# Nanobody mutations against UPF0235 protein HY04AAS1_1378

Target, UPF0235 protein HY04AAS1_1378 from Hydrogenobaculum sp.: MILRVKVKPNAKTVSVEQLEDKSLKISIKSPPVNGKANEELIKVLSEFLKVSKSKINIKAGKSSREKLVEIYD

Starting nanobody (VHH): EVQLVESGGGVVQPGGSLRLSCAASGFAFSENWMYWYRQAAGIERELIAYIFSSGFIKYVDSVKGRFTISRDNSENTMYLQMNSLRAEDTGLYYCARMKPGGKWTPEGGPAGLHWGQGTLVTVSS

In silico complex, binder last:
């Protein structure tokens, strides 16, 4: 399964919101240093989807706020 | 007006089965993430299963292998097939959808849900 994700780094609170275009807006506290932001993104998605972090792969946009994320089932 | 109407609840013996339905209207059902929750007396509502518009499905561990969620977009209806029911499955079962602007958080889970009225499931001998 492929998710379109728009990341908001440096957020006050962590949240997941589905936008009208069906992408996910994901707010994370980490700064937009790709390693830290991507780590928190995977953690948040793991909790939200109730899937192991090993099932979550950022397919594209690792250095971008707009990402394609693959979920292995 | 958005409406979610659960049905199919009832009284069954342990080991029995029930099929719940959630009839939806007033929104683009096929585009929405849909949830089943349940609430036992004196406890907060708990998420038990969800189904994304893409067809992706997840269950909490306590129902995995016993419950099956599905959706029929042509009928704007979500289903929950419950097999091998146990006494601890007793409660009010709610369907829900995420409102526009609704959010999930790690602390509180999904917020901004539009809820149905619930259908009662009682598992007793």

The site combines a target helix carrying Glu47, Phe48 and Leu49 with strands carrying Met1, Val16, Gln18, Lys22 and Ile71. The binder's CDR1 sets Trp33 against target Gln18, Leu24 and Phe48. CDR2 covers target Met1 and Leu49, and CDR3 runs alongside target Val16. Numbering is sequential along each chain and follows no antibody scheme.

All structures and binding outcomes here are predictions, with no experimental measurements behind them. Each candidate is compared with the parent sequence, the best design up to that point.

## F52Y

The F52Y change is predicted to be neutral for binding. In CDR2, Phe52 rests against target Met1 and Leu49. Tyrosine keeps Met1 and trades Leu49 for target Leu3, while binder Trp33 picks up Leu49. The hydrophobic contacts seem to be redistributed with no net gain, and the parent sequence stays as it is.

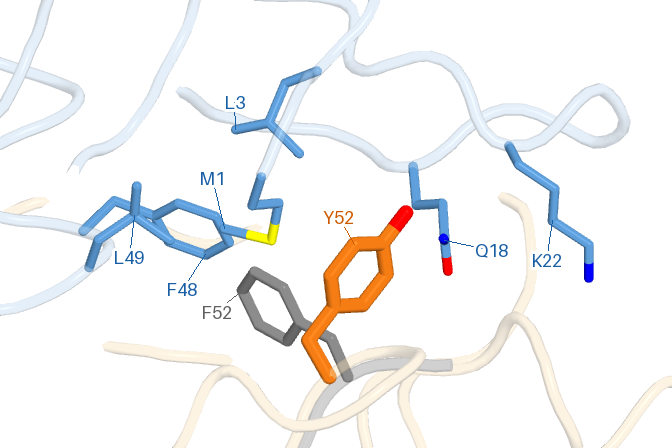
F52Y, with the old side chain in gray, the new one in orange and target residues, including Met1, Leu3 and Leu49, in blue. Dashes in these pictures mark polar contacts in a single prediction; the text goes by what most predictions agree on, which may be fewer bonds.

## E31P

The takeaway for E31P is that predicted binding holds steady. Glu31 in CDR1 lies against target Lys22 and hydrogen-bonds to it through its backbone, whereas proline only grazes Lys22 and Gln18. Binder Trp33 and Ser53 gain hydrogen bonds to target Gln18, but CDR2 loses some packing. These shifts may cancel out, and Glu31 is kept.

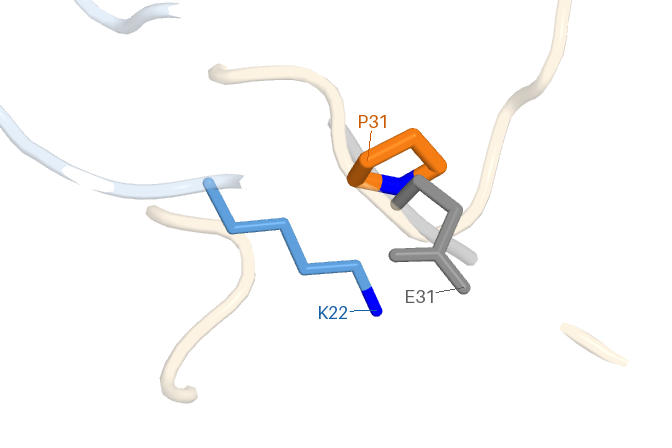
E31P beside target Lys22.

## M98F

For this binder, M98F is expected to help binding. Met98 in CDR3 has no stable contact with the target, while phenylalanine reaches target Phe48. A rigid aromatic ring probably fills the space beside that helix residue better than a flexible methionine does. M98F joins the parent sequence.

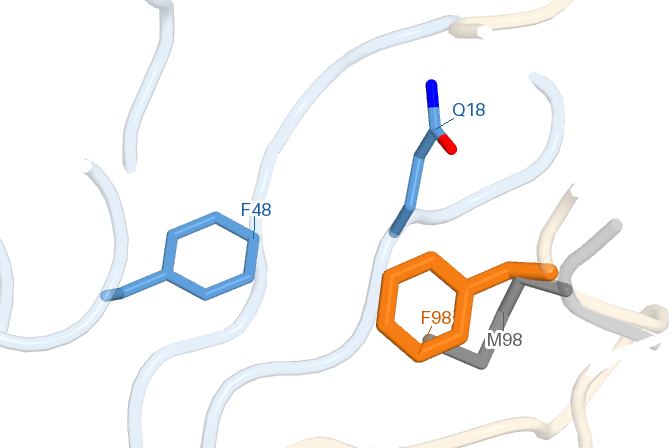
M98F with target Gln18 and Phe48.

## F56I

In terms of modelled binding, F56I is a step backward from the parent sequence. Phe56 in CDR2 spans target Met1, Ile71 and Asp73, and isoleucine holds only Met1. Binder Lys58 gains a salt bridge to target Asp73, but binder Trp33 and Phe52 lose contacts with the helix. The shorter, branched side chain apparently cannot cover the same patch, so Phe56 stays.

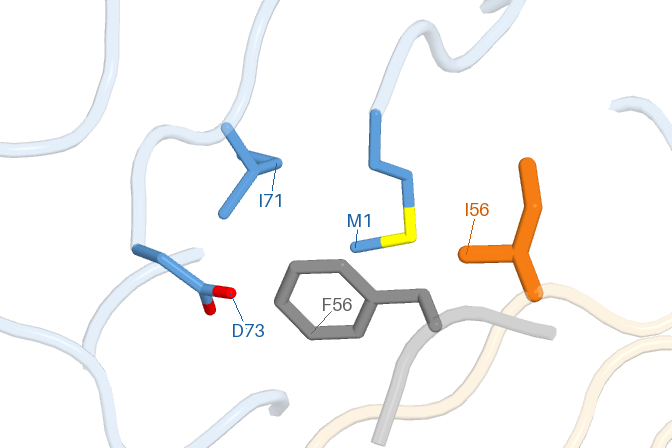
F56I with target Met1, Ile71 and Asp73.

## Y50I

Following Y50I, the target is predicted to be bound less well than by the parent sequence. Tyr50 in CDR2 leans on target Leu49 and hydrogen-bonds to its backbone. Isoleucine has no hydroxyl to make that bond and scarcely reaches Leu49. Either loss could account for the result, and the mutation is dropped.

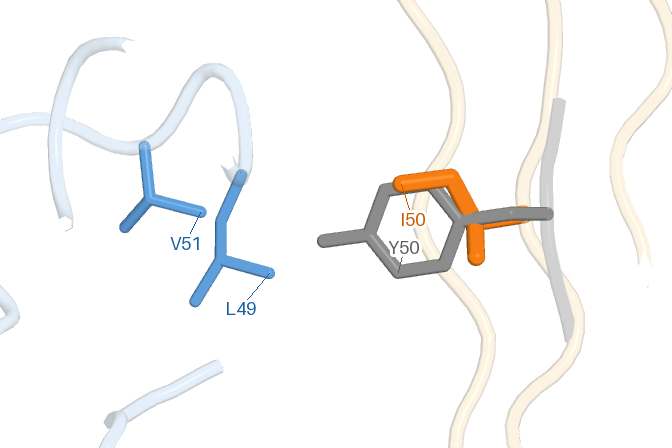
Y50I with target Leu49 and Val51.

## K99P

The K99P change helps predicted binding. Lys99 in CDR3 makes no lasting target contact, and proline only brushes target Gln18. The gains lie with its neighbours: binder Phe98 and Gly101 form backbone hydrogen bonds to Gln18, and binder Pro100 meets target Glu20, although binder Trp33 lets go of Gln18. Proline restricts the backbone and may hold the loop in a shape that fits the target strand. K99P is carried forward.

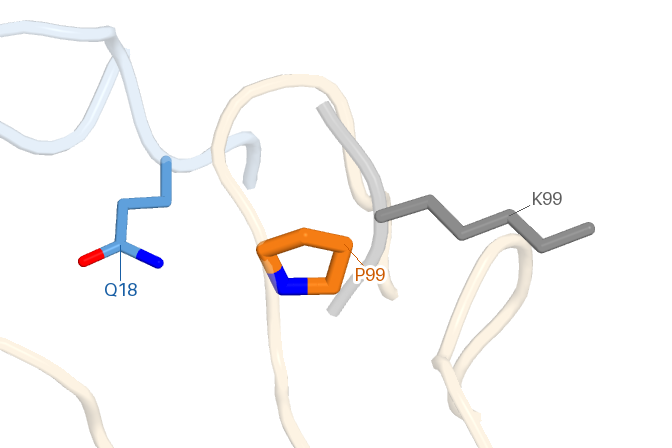
K99P beside target Gln18.

## F29V

For F29V, the takeaway is that computed binding improves. Neither phenylalanine nor valine at this CDR1 position is in steady contact with the target, so the contacts do not explain the gain. An indirect effect on how the loop sits is possible. The parent sequence now carries F29V, M98F and K99P.

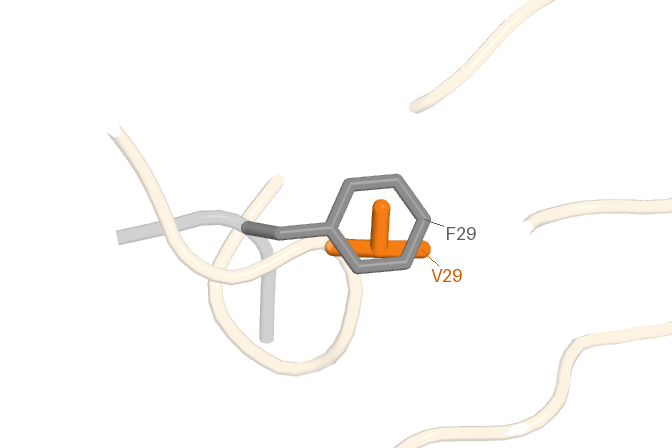
F29V, with no target residue close enough to be drawn.

## F56S

For this binder, F56S is predicted to hinder binding severely. The CDR2 ring's contacts with target Met1, Ile71 and Asp73 shrink to a faint touch on Met1. Small, polar serine likely leaves this largely hydrophobic patch uncovered, which fits a greater loss than with isoleucine. Phe56 is retained.

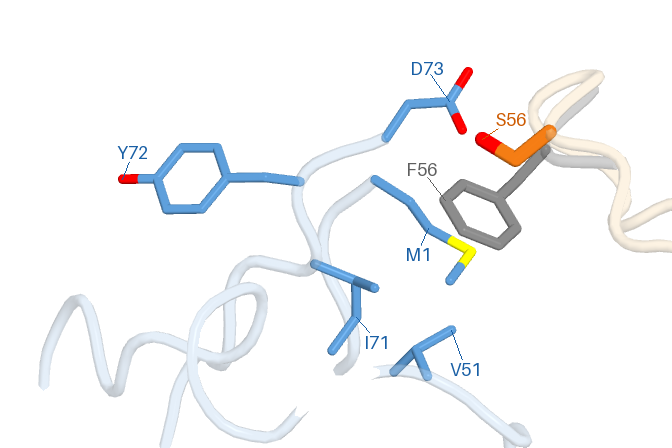
F56S with target Met1, Val51, Ile71, Tyr72 and Asp73.

## F98Y

In terms of predicted binding, F98Y is a step down from the parent sequence. Tyrosine preserves this CDR3 position's contacts with target Gln18 and Phe48 and adds a hydrogen bond to the backbone of target Val16. The contacts alone therefore do not account for the loss. Burying a hydroxyl may cost more in shed water than the new bond repays, and Phe98 stays.

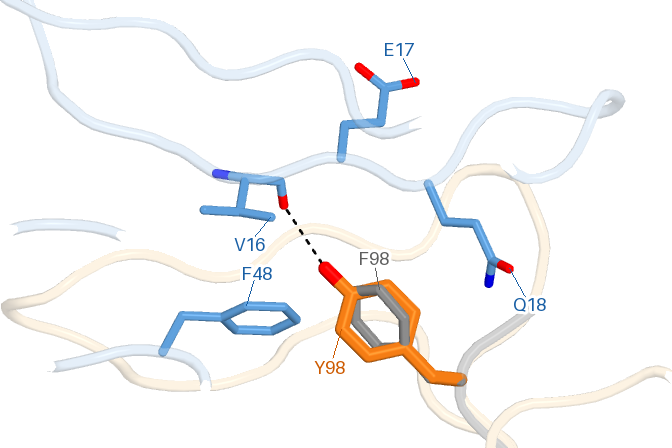
F98Y with target Val16, Glu17, Gln18 and Phe48.

## P100F

Following P100F, the nanobody is expected to bind less well than the parent sequence. Pro100 in CDR3 touches target Glu20, and phenylalanine extends this to Gln18 and Leu19. Binder Glu31 swaps its backbone bond to target Lys22 for a salt bridge, binder Trp33 shifts from target Leu3 to Gln18, and binder Gly102 loses its backbone bond to Gln18. The wider contact may come at the expense of loop geometry. Pro100 is kept.

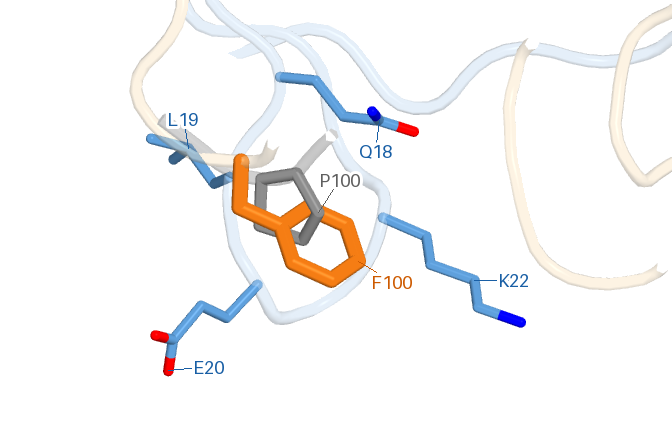
P100F with target Gln18, Leu19, Glu20 and Lys22.

## S54N

The S54N change badly hurts modelled binding. Ser54 in CDR2 only skims target Met1, whereas asparagine presses against it. No contact is lost that would explain so large a drop. A bulkier polar amide may be poorly accommodated beside the hydrophobic methionine, and Ser54 remains.

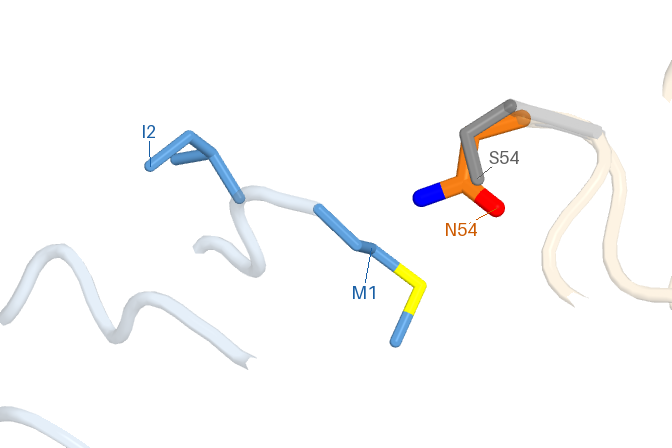
S54N with target Met1 and Ile2.

## F98M

The takeaway for F98M is that predicted binding deteriorates sharply. Restoring the starting methionine removes this position's packing against target Gln18 and Phe48, along with its backbone bond to Gln18. Farther along CDR3, Gly102 loses its bond to Gln18 and Thr105 leaves target Ser15. This suggests that the ring helps seat the wider loop, and the parent sequence keeps it.

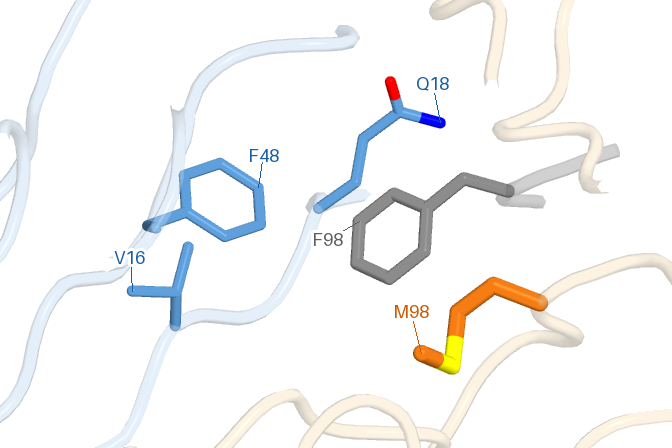
F98M with target Val16, Gln18 and Phe48.

## F98L

For this binder, F98L is computed to hinder binding greatly. Leucine holds none of the ring's contacts with target Gln18 and Phe48, and binder Glu31 and Leu47 lose interactions with target Lys22 and Lys50, respectively. Binder Trp33 takes up Gln18, as it does with methionine, without making up the difference. Hydrophobicity alone seems insufficient at position 98, so phenylalanine stays.

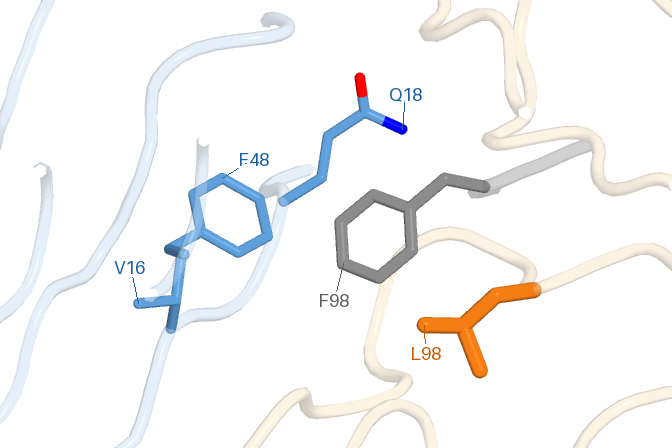
F98L with target Val16, Gln18 and Phe48.

## W104G

In terms of expected binding, W104G falls behind the parent sequence. Trp104 in CDR3 pairs its backbone with that of target Val16 and lies against Val16, Glu47 and Phe48. Glycine keeps the hydrogen bond but none of the packing. Binder Pro106 and Pro110 make new contacts with the helix, which apparently cannot replace the broad indole ring. Trp104 is retained.

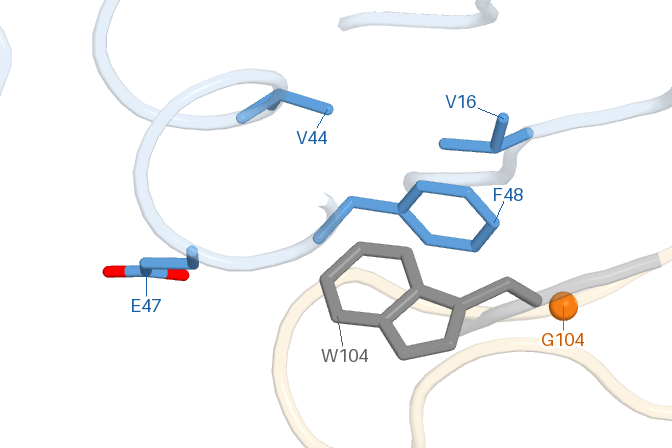
W104G with target Val16, Val44, Glu47 and Phe48.

## F56M

Following F56M, the target is predicted to be held more weakly than by the parent sequence. Methionine reaches the same target residues as Phe56, namely Met1, Ile71 and Asp73, and binder Trp33 adds a contact with target Leu49. Reach therefore does not explain the loss. A flat, rigid ring may fit this surface more closely than a flexible chain, and Phe56 stays.

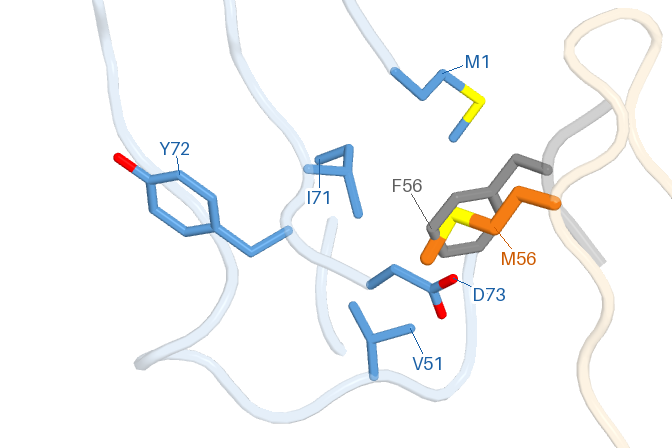
F56M with target Met1, Val51, Ile71, Tyr72 and Asp73.

## G102Q

The G102Q change hurts computed binding. Gly102 in CDR3 forms a backbone-to-backbone hydrogen bond with target Gln18. Glutamine loses it and makes only glancing contact with target Val16, Glu17 and Gln18. Glycine allows backbone angles that other residues disfavor, and the loop may need them to meet the strand. The mutation is not kept.

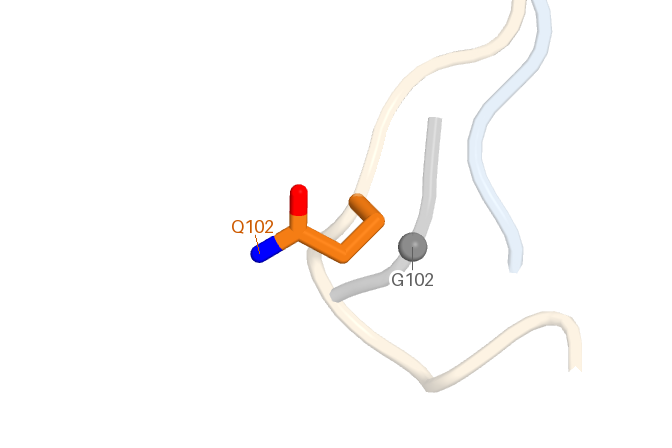
G102Q, with no target residue near enough to be drawn.

## N32Q

For N32Q, the takeaway is that predicted binding declines. Asparagine and glutamine at this CDR1 position both make only marginal contact with target Lys22, so the contacts offer no explanation. The longer side chain might disturb the loop next to binder Trp33. Asn32 remains.

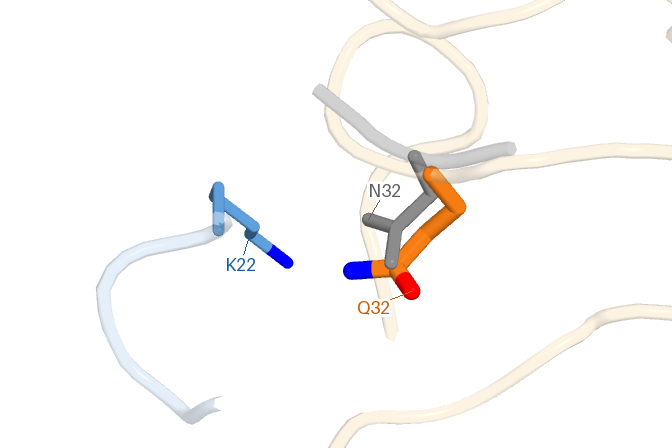
N32Q beside target Lys22.

## Final design: F29V, M98F and K99P

The best design overall carries these three mutations. It is predicted to bind far better than the starting nanobody, and its interface is modelled with confidence.

Final sequence: EVQLVESGGGVVQPGGSLRLSCAASGFAVSENWMYWYRQAAGIERELIAYIFSSGFIKYVDSVKGRFTISRDNSENTMYLQMNSLRAEDTGLYYCARFPPGGKWTPEGGPAGLHWGQGTLVTVSS

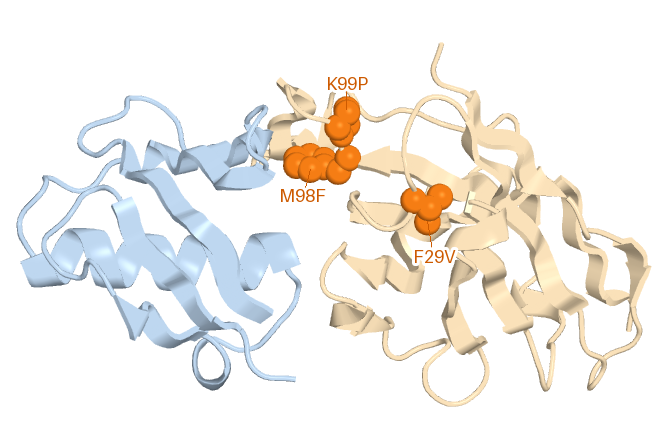
The whole final complex, with the target in pale blue, the binder in pale orange and the side chains that differ from the start as orange spheres.

## What this target wants from a binder

The predictions favor aromatic side chains over two hydrophobic areas. Binder Trp33, Phe98 and Trp104 surround target Phe48, while binder Tyr50, Phe52 and Phe56 cover target Leu49, Met1 and Ile71. Phenylalanine does best of the residues tried at positions 56 and 98. Position 50 favors tyrosine, with its bond to the target backbone, and position 52 accepts either phenylalanine or tyrosine.

They also favor a CDR3 whose backbone hydrogen-bonds to the target strand at Val16 and Gln18, with prolines at binder positions 99 and 100 and glycine at 102. Away from the contact surface, valine is preferred to phenylalanine at binder position 29.

The largest predicted penalties come from serine at binder position 56, methionine or leucine at 98, and asparagine at 54. Removing the rings at 50 and 104 or lengthening Asn32 is also unfavorable. Extra contacts alone are a poor guide: F98Y, P100F and S54N each add some at the mutated residue, and each is predicted to bind worse.